# Mutations in an antibody Fv directed at a PASTA domain-containing protein

Target, a PASTA domain-containing protein from Nocardiaceae (possibly one domain of it): MPNVVCMNLQAAQNKIQEAGVWYSRSTDATGKGRRQVLDANWIVVAQTPNPGVLIGEGDAVLSVVKNGEPNSCR

Starting Fv: VH: QVQLVQSGAEVKKPGSSVKVSCKASGYTFTDYYMHWVRQAPGQGLEWIGWIDPYDGDTEYNEKFKGKATITADESTNTAYMELSSLRSEDTAVYYCAREGPDGGIDYWGQGTLVTVSS VL: DIQMTQSPSTLSASVGDRVTITCRSSQSILQSNGQYYLEWYQQKPGKAPKLLIYKVSNLGSGVPARFSGSGSGTEFTLTISSLQPDDFATYYCFQLGSYSSTFGQGTKVEVK

All structures and binding effects described here come from prediction rather than measurement. Numbering is sequential along each chain. Antibody residues are marked HC (heavy chain) or LC (light chain), and unmarked residues belong to the target.

The site consists mostly of loops. It presents basic Lys32, Arg35 and Lys66, hydrophobic Val37 and Leu38, and a stretch from Tyr23 to Ser26 that faces CDR-L1. Each variant is made from, and compared with, the best design so far, called the parent.

(1) The variant combining HC D57Y and E59Y with LC S32D and Q35R is predicted to perform worse than the parent. It has no reliable pose. Losing the HC Asp57 salt bridge to Lys66 and hydrogen bond to Asn41 may contribute, but the four mutations cannot be separated.

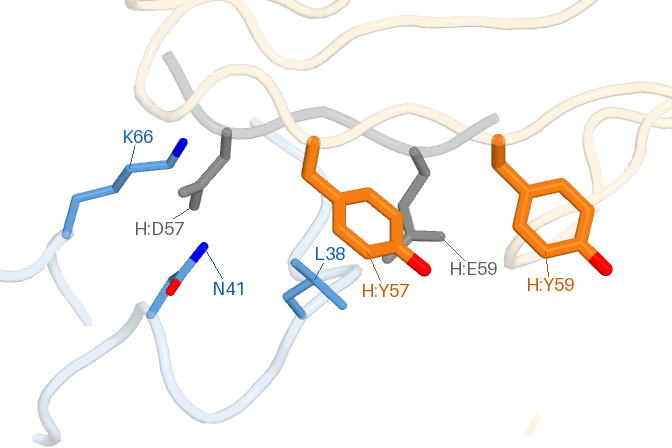
HC D57Y and E59Y with target Leu38, Asn41 and Lys66, with old side chains gray, new ones orange and target residues blue. Throughout, dashed lines are the polar contacts of just the one model drawn; the text goes by what most predictions agree on, which may be fewer bonds.

(2) HC Y32R with D57E strengthens predicted binding, and this variant becomes the parent. In CDR-H1, HC Arg32 hydrogen-bonds to the Lys32 backbone, where tyrosine made no steady contact. The longer HC Glu57 keeps the aspartate's contacts with Leu38, Asn41 and Lys66, although HC Glu59 leaves Leu38. Either mutation could supply the gain.

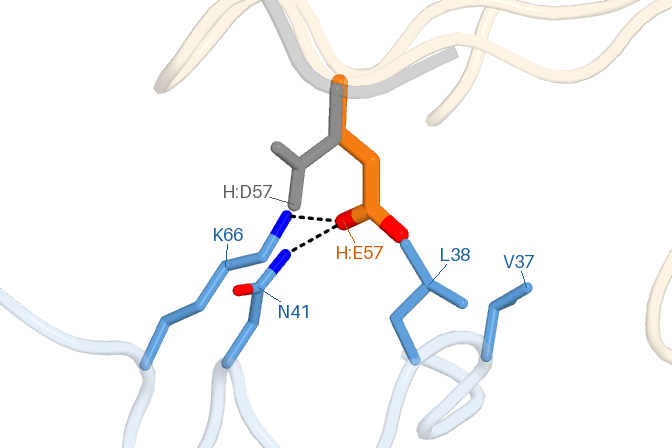
HC D57E with target Val37, Leu38, Asn41 and Lys66.

(3) HC D52F produces looser predicted binding than the parent. This CDR-H2 position trades its salt bridge to Lys66 for packing against Arg34 and Lys66, and HC Asp55 stops packing on the lysine. An aromatic ring apparently cannot replace the charge pair.

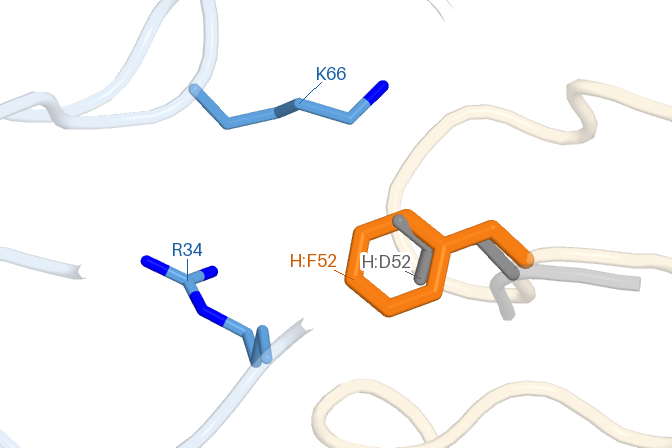
HC D52F with target Arg34 and Lys66.

(4) The LC S32L, G34S, L96A and S98H variant is predicted to outperform the parent and replaces it. Positions 32, 34 and 98 previously only grazed the target. LC Leu32 now packs against Trp22 and Tyr23, both it and LC Ser34 hydrogen-bond to the Ser24 backbone, and LC His98 bonds to the Val37 backbone. LC Ala96 still packs on Arg35. LC Asn33 gains packing on Arg25 and a bond to Ser26, and HC Glu59 regains Leu38. Together, these contacts probably anchor the light chain more firmly.

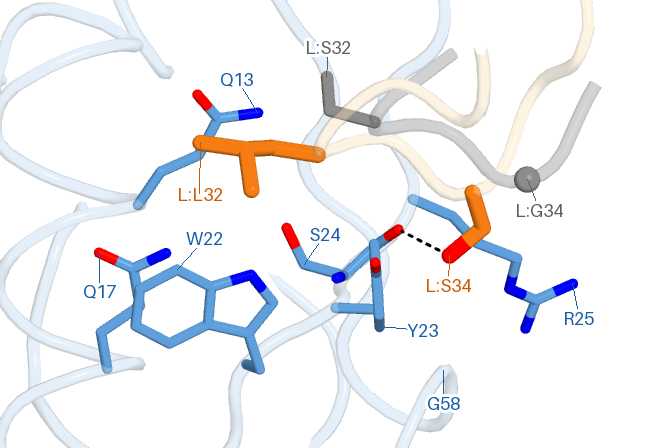
LC S32L and G34S with target Gln13, Gln17, Trp22, Tyr23, Ser24 and Arg25.

(5) HC Y54L with LC H98N leaves predicted binding about as it is, so the parent stays. HC Leu54 keeps the tyrosine's packing on Glu69 but not on Lys66. LC Asn98 preserves the bond to the Val37 backbone, suggesting that another polar side chain can do the histidine's job.

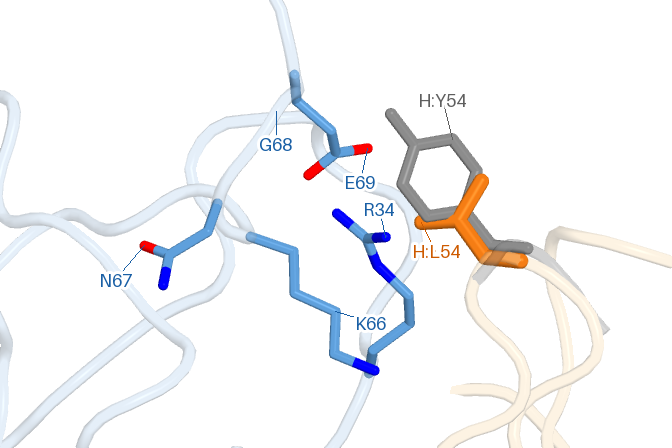
HC Y54L with target Arg34, Lys66 and Glu69.

(6) HC D52R with D102G produces far looser predicted binding, with no dependable pose. Arginine puts a positive charge where HC Asp52 paired with Lys66, a likely repulsion. Glycine may also loosen CDR-H3, whose backbone bonded to Gly33 at this position.

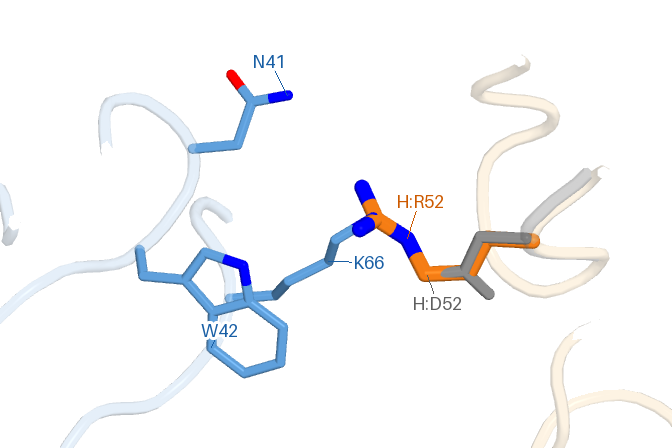
HC D52R, laid onto the parent's pose, with target Asn41, Trp42 and Lys66.

(7) The LC A96F and G97P variant performs far worse than the parent in the prediction. In CDR-L3, LC Phe96 packs on Val37 as well as Arg35, but the LC Gly97 backbone hydrogen bond to Arg35 disappears, as does the LC Asn33 bond to Ser26. Proline restricts the backbone and may distort the loop, though the bulkier phenylalanine could share the blame.

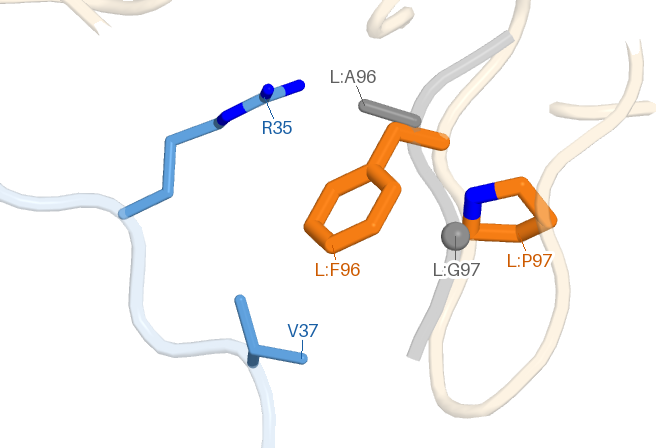
LC A96F and G97P with target Arg35 and Val37.

(8) HC R32E, W50F and D102N with LC N33Y greatly weaken predicted binding. HC Phe50 still packs on Val37, but HC positions 32 and 102 lose their bonds to Lys32 and Gly33. LC Tyr33 gives up the asparagine's hold on Arg25 and Ser26, and LC Leu32, Ser34 and His98 each lose a hydrogen bond. New packing elsewhere on Arg25 and Arg34 apparently cannot compensate.

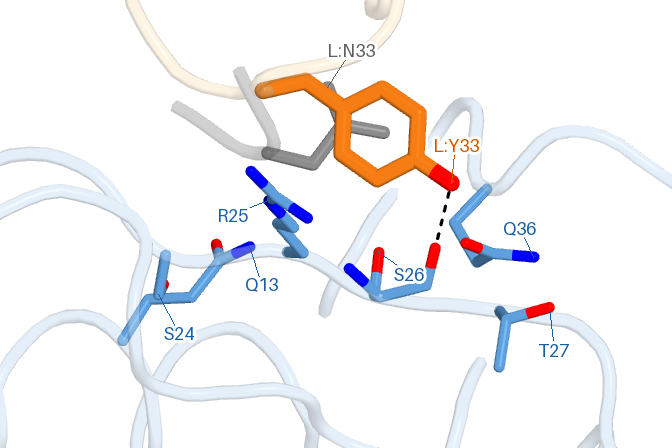
LC N33Y with target Ser24, Arg25, Ser26 and Gln36.

(9) HC H35F, Y54N and P101V with LC Y37I produce much looser predicted binding. No pose can be trusted. In the parent, HC Tyr54 packs on Lys66 and Glu69 and LC Tyr37 on Arg35, whereas the other two positions make only marginal contact. Removing both rings may be costly.

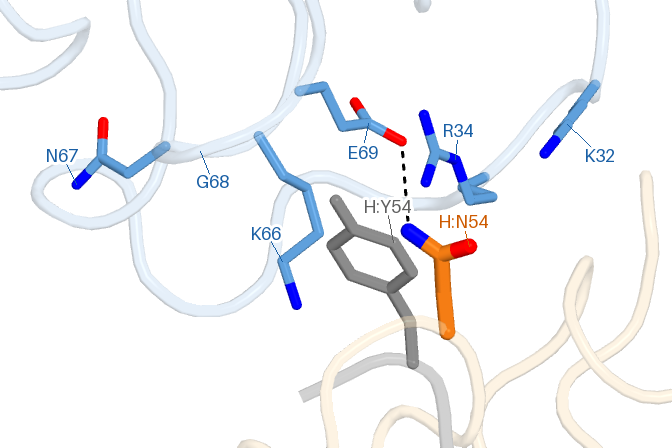
HC Y54N with target Lys32, Arg34, Lys66 and Glu69.

(10) The variant with HC G100R and D102E and LC L30Y and Y99K is predicted to perform on a par with the parent, which is retained. HC Glu102 keeps the backbone bond to Gly33, and LC Tyr30 still packs on Tyr23. HC Arg100 finds no steady partner, and LC Lys99 gives up Leu38. HC Tyr33 also leaves Val37, and LC Asn33 leaves Arg25 and Ser26. The contacts do not explain why these losses are tolerated.

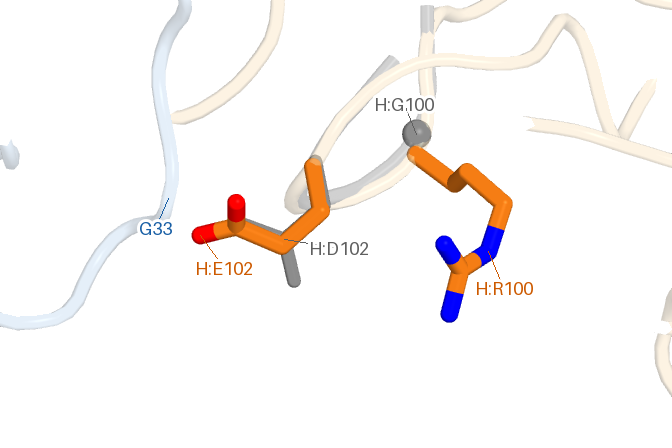
HC D102E and G100R with target Gly33.

(11) HC D31Q with LC Y37D sharply weakens predicted binding and leaves the pose unresolved. Neutral glutamine cannot reproduce the HC Asp31 salt bridge to Lys32, and aspartate lacks the ring that LC Tyr37 lays against Arg35. Either loss could be responsible.

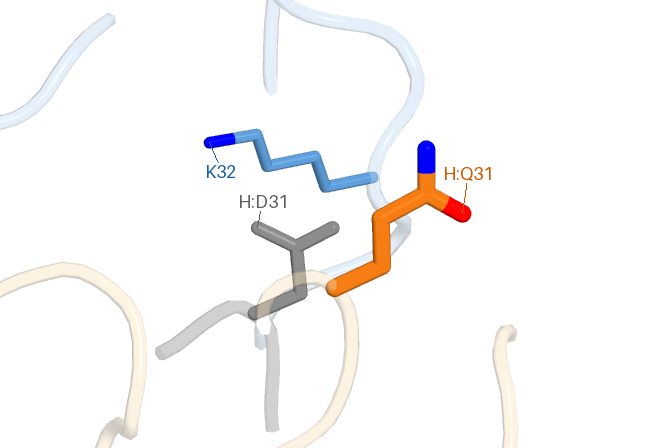
HC D31Q with target Lys32.

(12) HC D31K with LC Y99D produces far looser predicted binding, again without a credible pose. The first mutation reverses the charge facing Lys32, and the second puts a carboxylate where tyrosine packed on hydrophobic Leu38. Both are plausible mismatches.

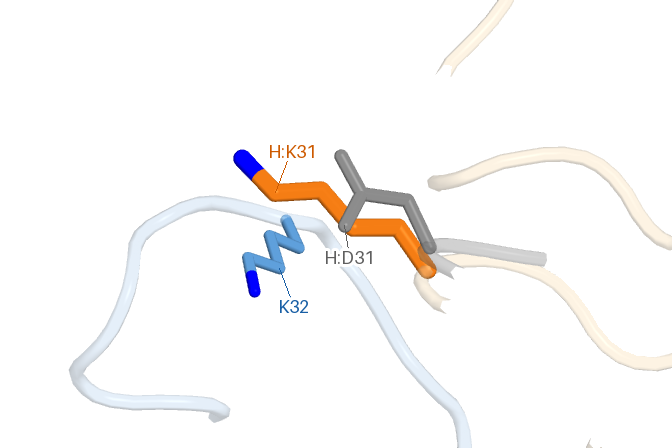
HC D31K, laid onto the parent's pose, with target Lys32.

(13) The HC E59M and LC Y37L variant is predicted to perform far worse than the parent, and its pose is uncertain. Methionine could in principle pack on Leu38 as HC Glu59 does. Suspicion therefore leans toward the loss of the LC Tyr37 ring from Arg35, although that mutation is never tested alone.

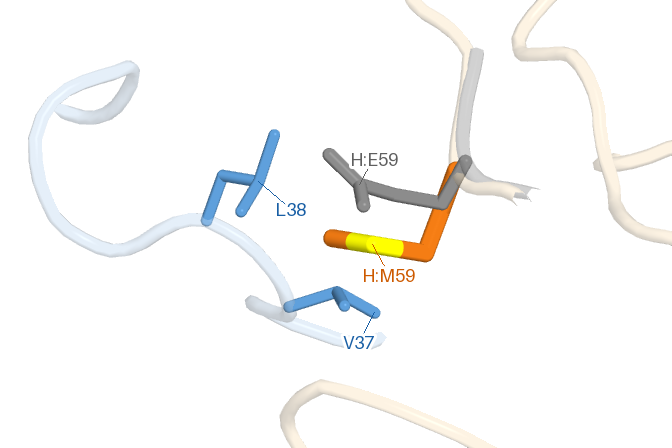
HC E59M with target Val37 and Leu38.

(14) LC L30K with Q35E strengthens predicted binding, and both carry forward. LC Lys30 packs on Tyr23 as the leucine did, and LC position 35 has no steady contact before or after. The contacts do not account for the gain.

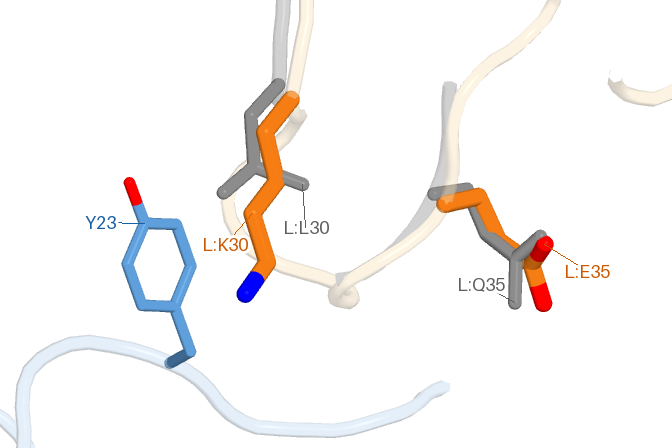
LC L30K and Q35E with target Tyr23.

(15) LC Y36E produces tighter predicted binding and joins the parent. Neither side chain makes steady contact with the target. Longer-range attraction to the basic site, or a change in CDR-L1 shape, is a possible explanation.

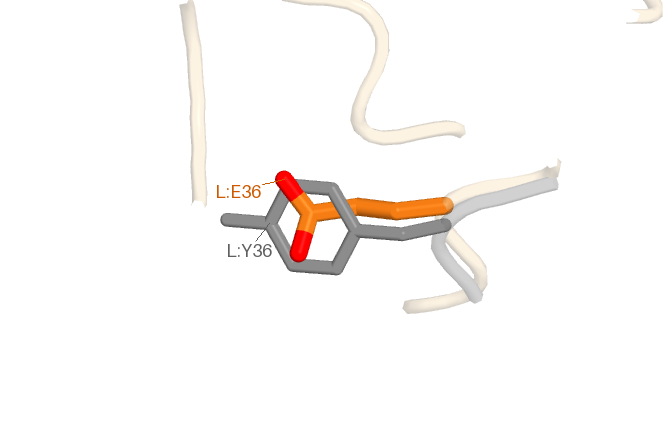
LC Y36E, with no target residue close enough to be drawn.

(16) The HC Y54P and E99Y variant performs far worse than the parent in the prediction and has no reliable pose. It removes the HC Glu99 salt bridge to Arg35 and the ring that packed on Glu69. Proline may also strain CDR-H2, which carries the acidic partners of Lys66.

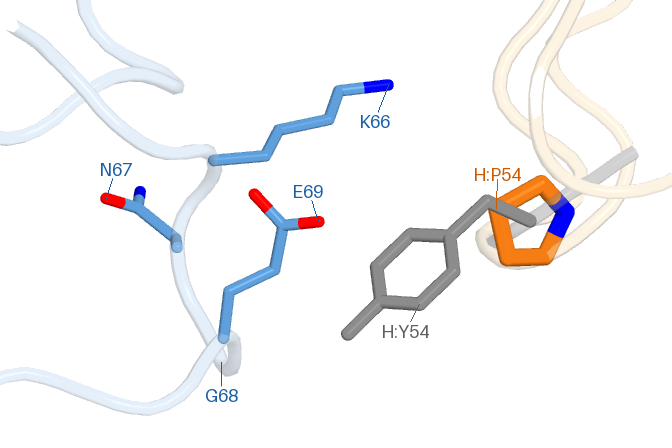
HC Y54P, laid onto the parent's pose, with target Lys66, Asn67, Gly68 and Glu69.

(17) LC S34L with H98S weakens predicted binding. LC Leu34 packs on Tyr23 and Arg25 but loses the serine's hydrogen bonds to Ser24. The short LC Ser98 no longer bonds to the Val37 backbone, and HC Glu59 leaves Leu38. The added packing seems a poor exchange for these bonds.

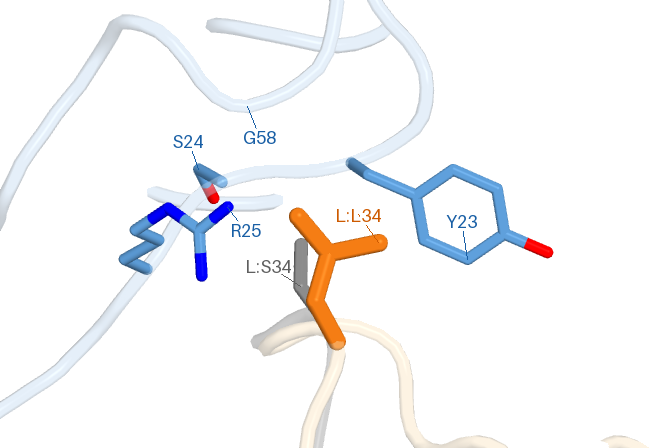
LC S34L with target Tyr23, Ser24, Arg25 and Gly58.

(18) HC G103S with LC S34T, Y37F and Y99F produces far looser predicted binding. Both phenylalanines keep the tyrosines' packing on Arg35 and Leu38, and HC Ser103 adds packing on Arg35. However, LC Thr34 disengages from Ser24, LC Asn33 loses its bond to Ser26, and HC Glu57 and Glu59 leave Leu38. Branching at LC position 34 may disturb the loop, but no single cause is isolated.

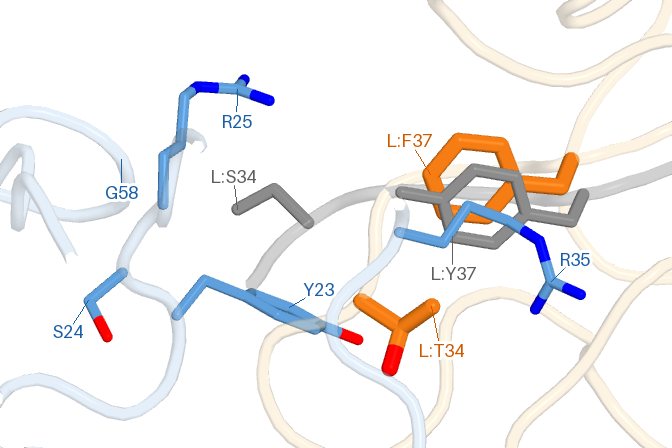
LC S34T and Y37F with target Tyr23, Ser24, Arg25 and Arg35.

The best design overall is variant 15, which is predicted to bind far better than the start, with a confidently modelled interface. It carries HC Y32R and D57E and LC L30K, S32L, G34S, Q35E, Y36E, L96A and S98H.

Final Fv: VH: QVQLVQSGAEVKKPGSSVKVSCKASGYTFTDRYMHWVRQAPGQGLEWIGWIDPYDGETEYNEKFKGKATITADESTNTAYMELSSLRSEDTAVYYCAREGPDGGIDYWGQGTLVTVSS VL: DIQMTQSPSTLSASVGDRVTITCRSSQSIKQLNSEEYLEWYQQKPGKAPKLLIYKVSNLGSGVPARFSGSGSGTEFTLTISSLQPDDFATYYCFQAGHYSSTFGQGTKVEVK

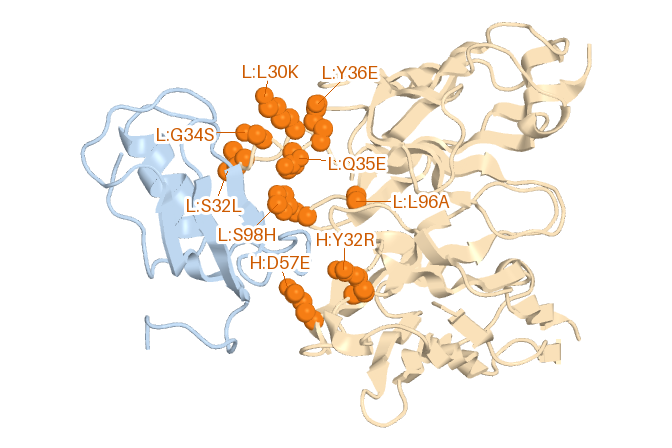
The final complex, with the target pale blue, the binder pale orange and side chains that differ from the start as orange spheres.

The predictions favor carboxylates opposite the target's basic residues: HC Asp31 for Lys32, HC Glu99 for Arg35, and HC Asp52, Asp55 and Glu57 for Lys66. They also favor aromatic packing, with HC Tyr33 and LC Tyr37 on Arg35 and HC Trp50 on Val37, and a leucine at LC position 32 against Gln13, Gln17 and Trp22.

Exposed target backbone provides further anchors. The favored partners are HC Arg32 for Lys32, a small serine at LC position 34 for Ser24, and histidine or asparagine at LC position 98 for Val37. Glutamate at LC position 36 helps without steady contact.

The predictions argue against removing or reversing the salt-bridging charges, replacing LC Tyr37, enlarging LC Ser34, and placing proline at HC position 54 or LC position 97. Of these warnings, only the one against losing HC Asp52 rests on a single mutation, and the others are inferred from combinations.